Designing a small binder for the peptidase ImmA

The surface this binder covers is formed by several helices and their neighbouring loops, with exposed hydrophobic side chains lying among polar and charged ones. It belongs to ImmA, a zinc-dependent M78 family peptidase from Desulfovibrio.

Target sequence: MSSWQKVLDTAKDLRNRYHHDGQPLEETFRKICSEKNIELQYAEQGEHTSQKDGKLTITLPLNTSRVRDNFTMAHELGHIFLEHPLNEDGVIHRSGVSTKEEVEANLFAAEFLMPKEQFIEAAKKYNYDEKQLSNEFEVSKTASLVRMSALKLTSK

The starting binder has 82 residues and three helices: SEEERRRKRELRDRLLEILHILEAMDDRVKAFMRRNGASAAARRMKDMLEMMIQMVISILLDFFDEDEEDEDDEEYRRRKRQ

Modelled complex:
Amino acid sequence: MSSWQKVLDTAKDLRNRYHHDGQPLEETFRKICSEKNIELQYAEQGEHTSQKDGKLTITLPLNTSRVRDNFTMAHELGHIFLEHPLNEDGVIHRSGVSTKEEVEANLFAAEFLMPKEQFIEAAKKYNYDEKQLSNEFEVSKTASLVRMSALKLTSK
Amino acid sequence: SEEERRRKRELRDRLLEILHILEAMDDRVKAFMRRNGASAAARRMKDMLEMMIQMVISILLDFFDEDEEDEDDEEYRRRKRQ
Repeated sequence: MSSWQKVLDTAKDLRNRYHHDGQPLEETFRKICSEKNIELQYAEQGEHTSQKDGKLTITLPLNTSRVRDNFTMAHELGHIFLEHPLNEDGVIHRSGVSTKEEVEANLFAAEFLMPKEQFIEAAKKYNYDEKQLSNEFEVSKTASLVRMSALKLTSK
Repeated sequence: SEEERRRKRELRDRLLEILHILEAMDDRVKAFMRRNGASAAARRMKDMLEMMIQMVISILLDFFDEDEEDEDDEEYRRRKRQ
């Protein structure tokens, strides 16, 4: 039994409901935020989720790349859909590996962005090339490398 | 600077090596548990290895999740400011 199975199942369910083949992630995120009444905003100092009067807001930085923002969006959606608690100020901050919730949000993001079965199929198709995988799933090359390692697709 | 980027990529690659080692150890613990049963000590060790693996993954994704930027990223960032 994996202690992480609830995280994986939640990510799979959300992806299956809102994402369709050929749809860019930007459209998927728009659909999720619209249906769940989540506001998206941009600020110089933002990589967090906040809540005021029951309204959730995800704030993204102004100076980050598209693929970085895709990961941040999935990470923050992880906090929301895994029901991680807000801090005293009503904010969830993205952080490194300092808490279990941050690890869960990163695991959620990886499964959401790069679903296991689709990623395995694509890895075989592209002969395990991280650049082609990063283009296919709209993630960084590092995210593709990590995913291949986690799924043992390029093991030595 | 180029040197700083090179050193960062080198550190990323070393962390990926650590991840590979931890995953190999996790496989060995799984095999041990299949042969000998899942004692409380073995389950604790497996839980610890799984947490360590996820922590290394999180470090890689939080601090090394960068690609070379291109002209499309400049347009993307401009749209965010509008």

All structures and outcomes here come from computer prediction, not from experiment. Each step edits the best design so far and is compared with it, and edits are carried forward only when they improve on it.

Q: Is predicted binding gained or reduced with R77I?

A: Neither. In the binder's third helix, isoleucine rests against target N63 and T64 just as arginine did, so this contact seems not to need a positive charge.

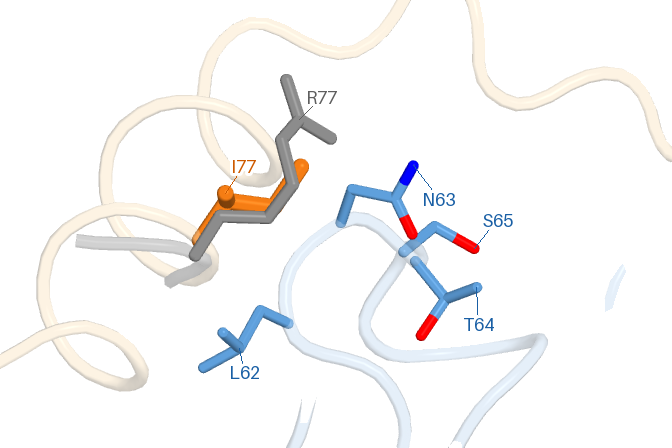
R77I beside target L62, N63, T64 and S65, with the old side chain gray, the new one orange and target residues blue. Only one of the repeated predictions is pictured each time, with dashes for its possible hydrogen bonds; the text follows the consensus of the predictions, so the two can differ.

Q: What happens to modelled binding when the binder carries E68N?

A: It probably stays level. This loop glutamate has no lasting contact, whereas asparagine hydrogen-bonds to the backbone of target V139 and K141. Binder D67 meanwhile loses its contact with target S140, which may offset the gain.

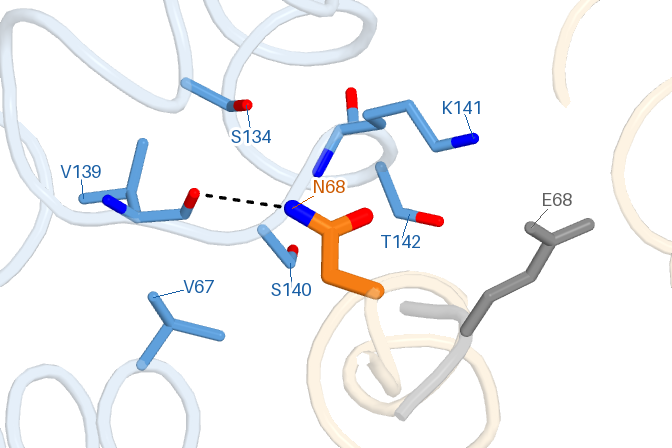
E68N with target V139, S140, K141 and T142.

Q: Following E50V, how does the binder compare with the best design so far?

A: It is predicted to bind comparably. Glutamate in the second helix only grazes target W4, and valine only grazes target V103, so neither appears to contribute much.

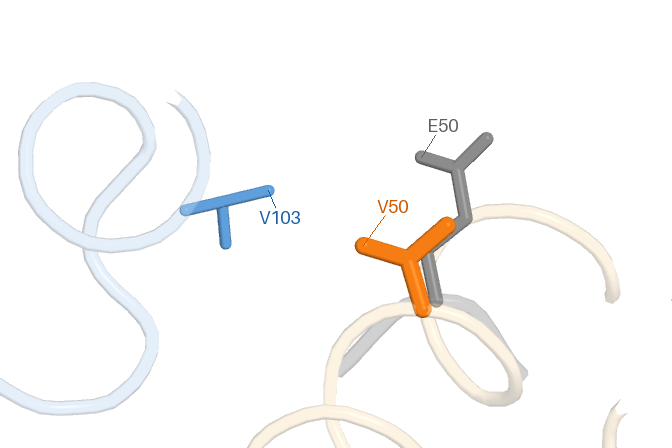
E50V near target V103, with the old binder laid onto the new pose.

Q: Does D72E improve predicted recognition of the target?

A: No, recognition is essentially unaffected. The longer side chain reaches from the loop to form a new salt bridge with target R66. Exposed charge pairs often gain little, because water already serves both partners well.

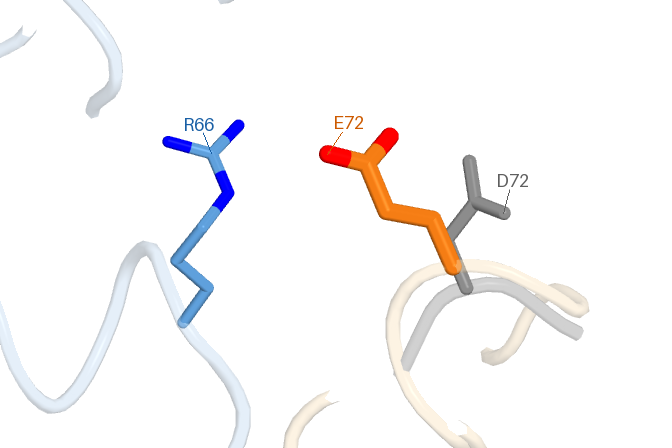
D72E with target R66.

Q: What is the expected affinity change with E23D, E50D, M51Q and L61M together?

A: A decrease. In the first helix, the shorter D23 touches target K152 but loses glutamate's hydrogen bonds to target S149 and A150. In the second, Q51 gives up methionine's contact with target W4, and D50 has no steady partner. M61 keeps leucine's contacts with target F71 and A143 and adds V146. The losses at 23 and 51 are plausible causes, but neither is isolated.

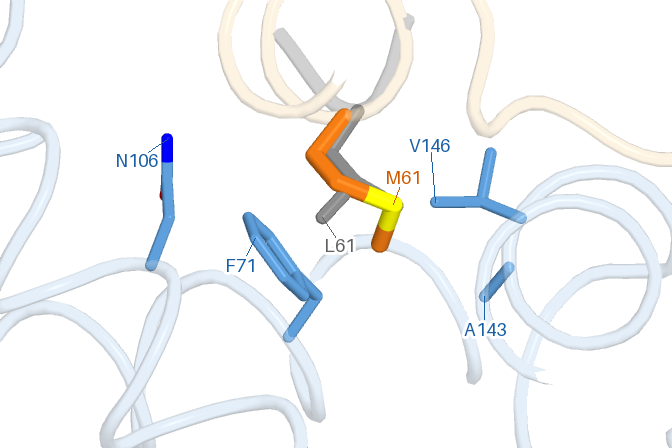
L61M among target F71, N106, A143 and V146.

Q: Is binding expected to be gained or reduced with D27E?

A: Neither. Both acids form a salt bridge from the first helix to target K152, and glutamate's extra contact with that lysine makes no clear difference.

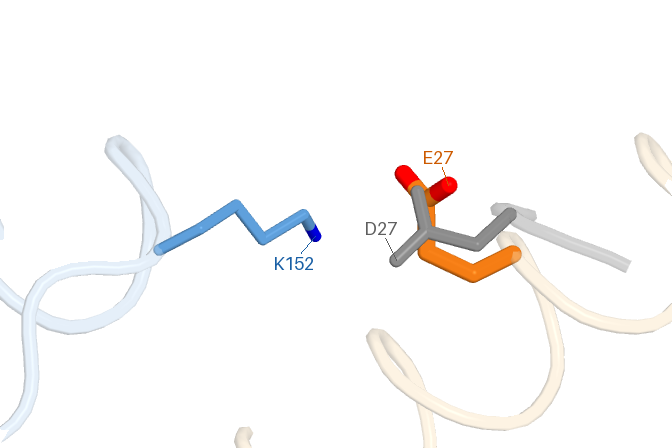
D27E with target K152.

Q: What happens to predicted binding with D27P, D62N, E66D and K80A?

A: It probably holds level. Proline drops the salt bridge to target K152, N62 replaces a salt bridge to target R94 with hydrogen bonds to R68 and R94, and position 66 still just brushes target T142. In the third helix, A80 retains contact with target Y42 but loses lysine's bonds to target P61, T64 and D69. The contacts do not explain why so much loss is tolerated.

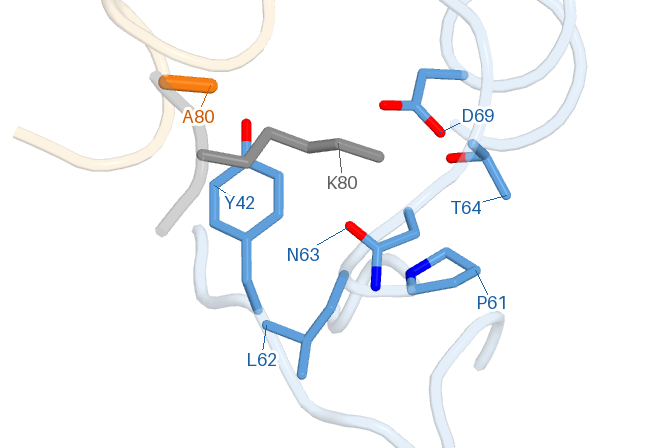
K80A with target Y42, P61, T64 and D69.

Q: Following L61I, E66D, D67S and Y76R, how does the binder compare?

A: Its modelled binding is comparable. I61 preserves the hydrophobic contacts with target F71 and A143. In the loop, D66 picks up hydrogen bonds to target K141 and T142 as S67 leaves K141 for target S65. R76 swaps tyrosine's hydrogen bond to target D69 for a salt bridge. These look like roughly even trades.

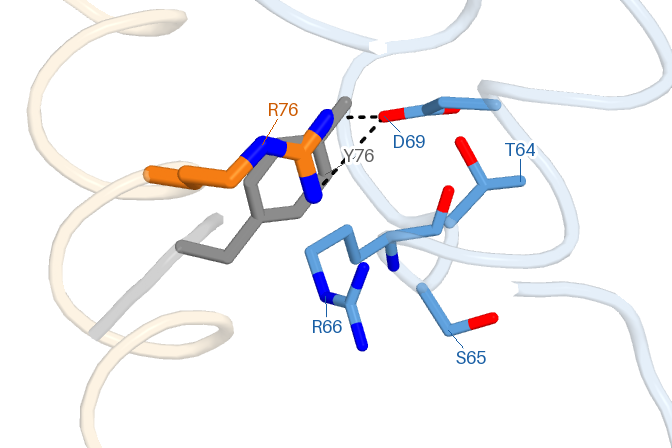
Y76R with target S65, R66 and D69.

Q: Does E50K confer better recognition in the model?

A: No, it is about the same. Lysine lies against target M1 and W4, while binder D67 loses some contact elsewhere. With acid, base and valine all comparable, position 50 looks permissive.

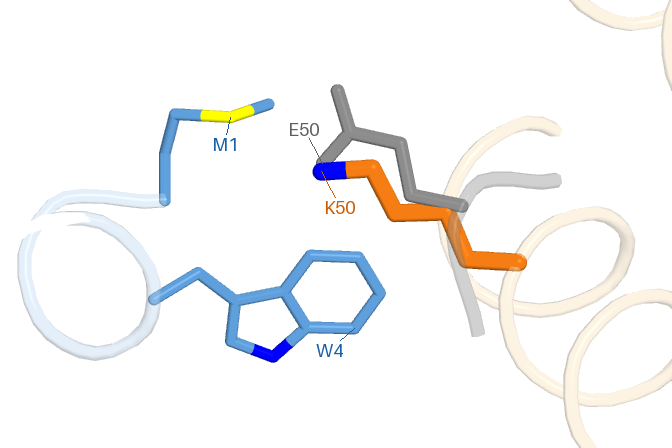
E50K with target M1 and W4.

Q: What affinity change is expected from E23Q, F32Y, E66Q and E68N?

A: An increase, and all four edits are carried forward. Q23 keeps glutamate's length and hydrogen-bonds to the backbone of both target S149 and A150, while touching K152. An amide can donate hydrogen bonds to backbone carbonyls, which a charged carboxylate cannot. Q66 moves from the fringe of target T142 onto R68, N68 skims target K141, and position 32 stays out of contact. E68N made no difference alone, but the credit cannot be assigned to any one edit.

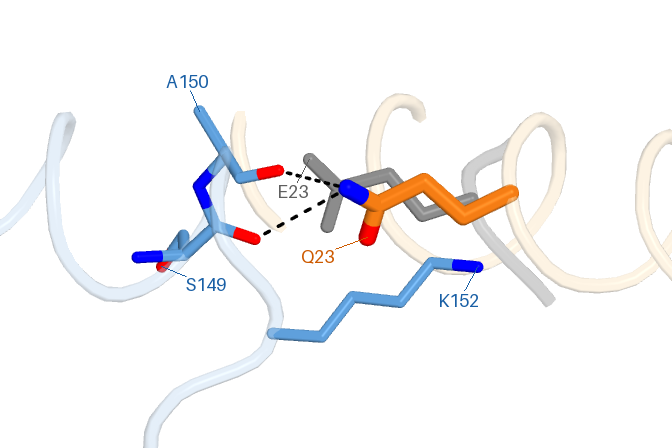
E23Q with target S149, A150 and K152.

Q: Is computed binding gained or reduced with D65G?

A: Neither. The loop loses a salt bridge to target R68, as does binder D62, but glycine's backbone bonds to target S140. New links from binder D62 to target N106 and binder R79 to target E26 may compensate.

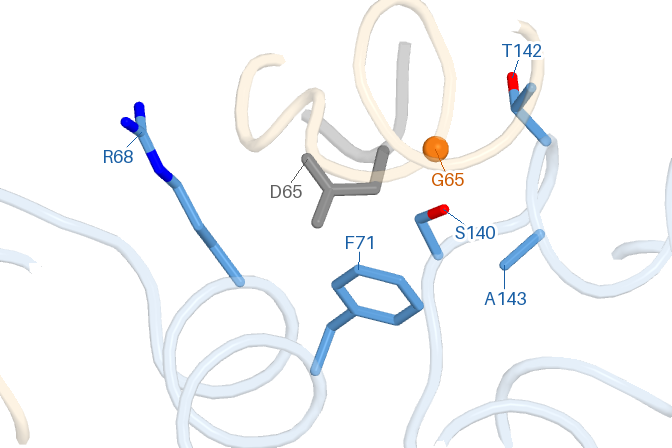
D65G with target R68, F71 and S140.

Q: What happens to modelled binding with L60A, N68D, E69R and D73N?

A: It probably stays where it is. In the second helix, alanine still reaches target V146 despite being smaller than leucine. N73 keeps aspartate's contacts with target S65 and R66, and loop positions 68 and 69 shed only marginal ones.

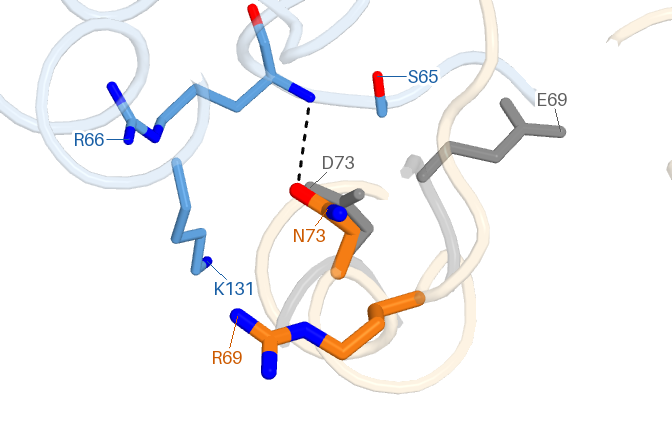
D73N and E69R with target S65, R66 and K131.

Q: Following L19E, H20M, I57Q and R77E, how does the binder compare with the best design so far?

A: It is predicted to bind far worse. In the first helix, E19 replaces leucine's nonpolar contact with target S149 by a hydrogen bond, and M20 makes less contact there than histidine did. Q57 meets target V146 where isoleucine met A150, and E77 keeps arginine's partners. Binder Q23 also loses its bond to target A150. Polar groups at two hydrophobic positions may be costly to shield from water, though the edits cannot be separated here.

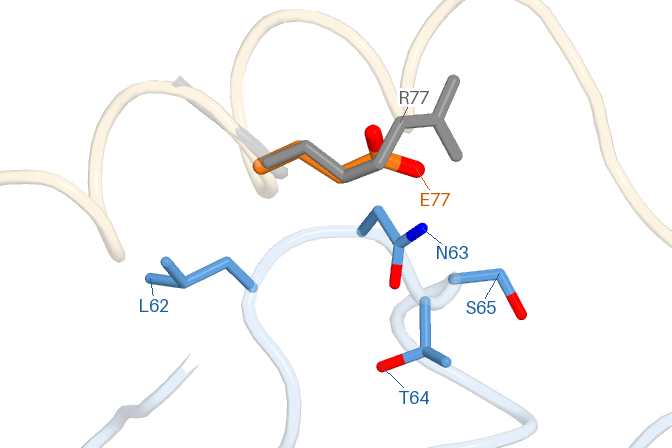
R77E with target L62, N63, T64 and S65.

Q: Does L19Y improve predicted recognition?

A: No, recognition worsens sharply. Tyrosine still touches target S149 and adds hydrogen bonds to the backbone of S149 and A150. However, binder Q23 loses its bonds to those same residues, and binder I57 loses contact with A150. The larger ring seems to displace its neighbours, so its new bonds come at their expense.

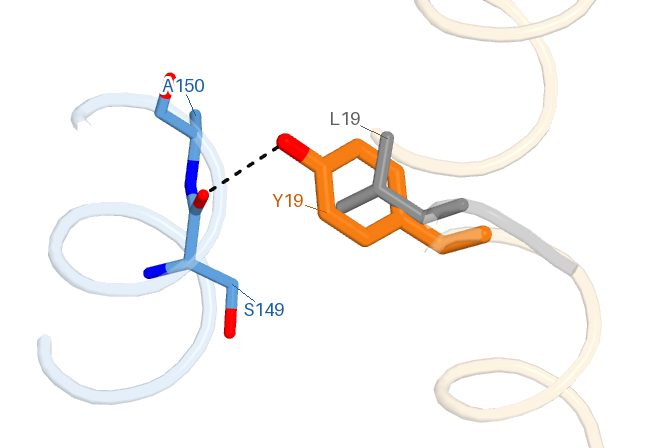
L19Y with target S149 and A150.

Q: What is the expected affinity change with L60K, D62F, E71K and K80S?

A: A large decrease. K60 brings a charge against hydrophobic target V146. F62 forfeits the salt bridge and backbone bond to target R68, and S80 loses lysine's polar network. Loop position 71 has no steady contact either way. Since an earlier set tolerated alanine at 80, suspicion falls more on 60 and 62.

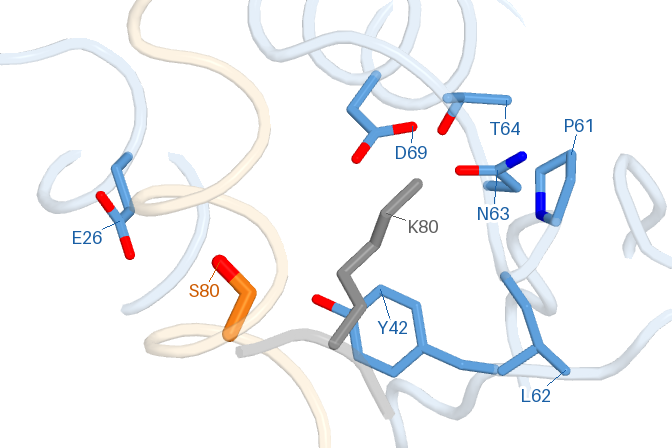
K80S with target Y42, P61, T64 and D69.

Q: Is predicted binding gained or reduced with L60E, E71D, Y76P and K80E?

A: Reduced, and the binder shifts on the target. E60 places an acid against target V146, while D71 stays out of contact. Proline, which tends to disrupt helices, loses tyrosine's hold on target S65, R66 and D69. E80 abandons the salt bridge to D69, whose charge it now shares. The edits at 60, 76 and 80 could each contribute.

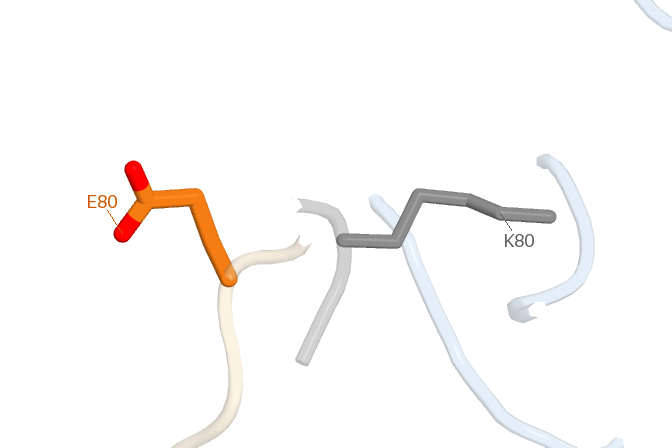
K80E, with the old binder laid onto the new pose and no target residue close enough to draw.

Q: What happens to modelled binding when the binder carries Q54K?

A: It probably improves, and the edit is kept. In the second helix, lysine maintains glutamine's contact with target W4 and adds L107. Binder I57 also reaches L107, and binder D62 settles against target N106. No salt bridge appears for the lysine, so the benefit may come from its long hydrocarbon stem lying along a hydrophobic patch.

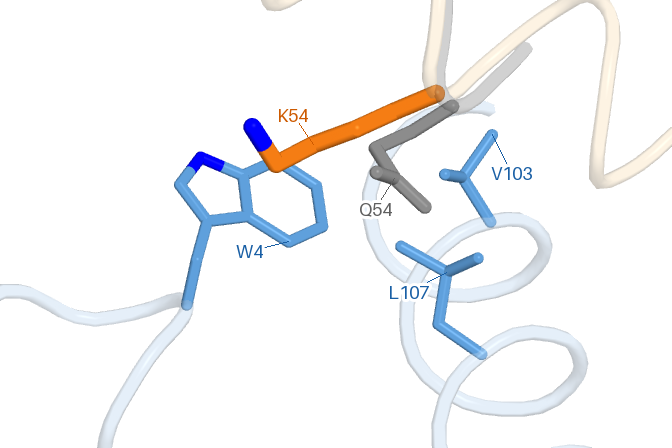
Q54K with target W4, V103 and L107.

This is the best design overall, carrying E23Q, F32Y, Q54K, E66Q and E68N. It is predicted to bind far better than the start, with a confidently modelled interface.

Final sequence: SEEERRRKRELRDRLLEILHILQAMDDRVKAYMRRNGASAAARRMKDMLEMMIKMVISILLDFFDQDNEDEDDEEYRRRKRQ

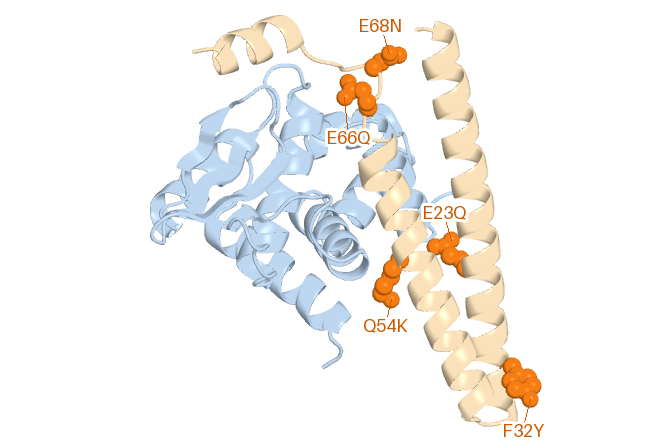
The final complex, with the target pale blue, the binder pale orange and side chains that differ from the start shown as orange spheres.

What does this target want from a binder? The predictions favor a hydrophobic centre, with binder L16, L19, I57, L60 and L61 covering target F71, L107 and the helix from A143 to A150. Beside it, M51 and a lysine at 54 cover target W4. Position 19 does best with leucine among the residues tried, position 61 accepts isoleucine, and position 60 accepts alanine, each of the latter within a set of edits.

Around that centre, the predictions favor glutamine at 23 facing the backbone of target S149 and A150, though it arrives with other edits, and aspartate or asparagine at 62 near target R68 and R94. The third helix holds target residues 62 to 69 through D73, Y76, R77 and K80, but tolerates several substitutions, as do position 50 and the binder's loop, where extra polar contacts alone bring little.

The clearest thing to avoid is tyrosine at 19. On the weaker evidence of combined edits, the predictions also disfavor charge at 19 or 60, a polar residue at 51 or 57, a shortened side chain at 23, an aromatic at 62, and proline at 76 together with an acid at 80.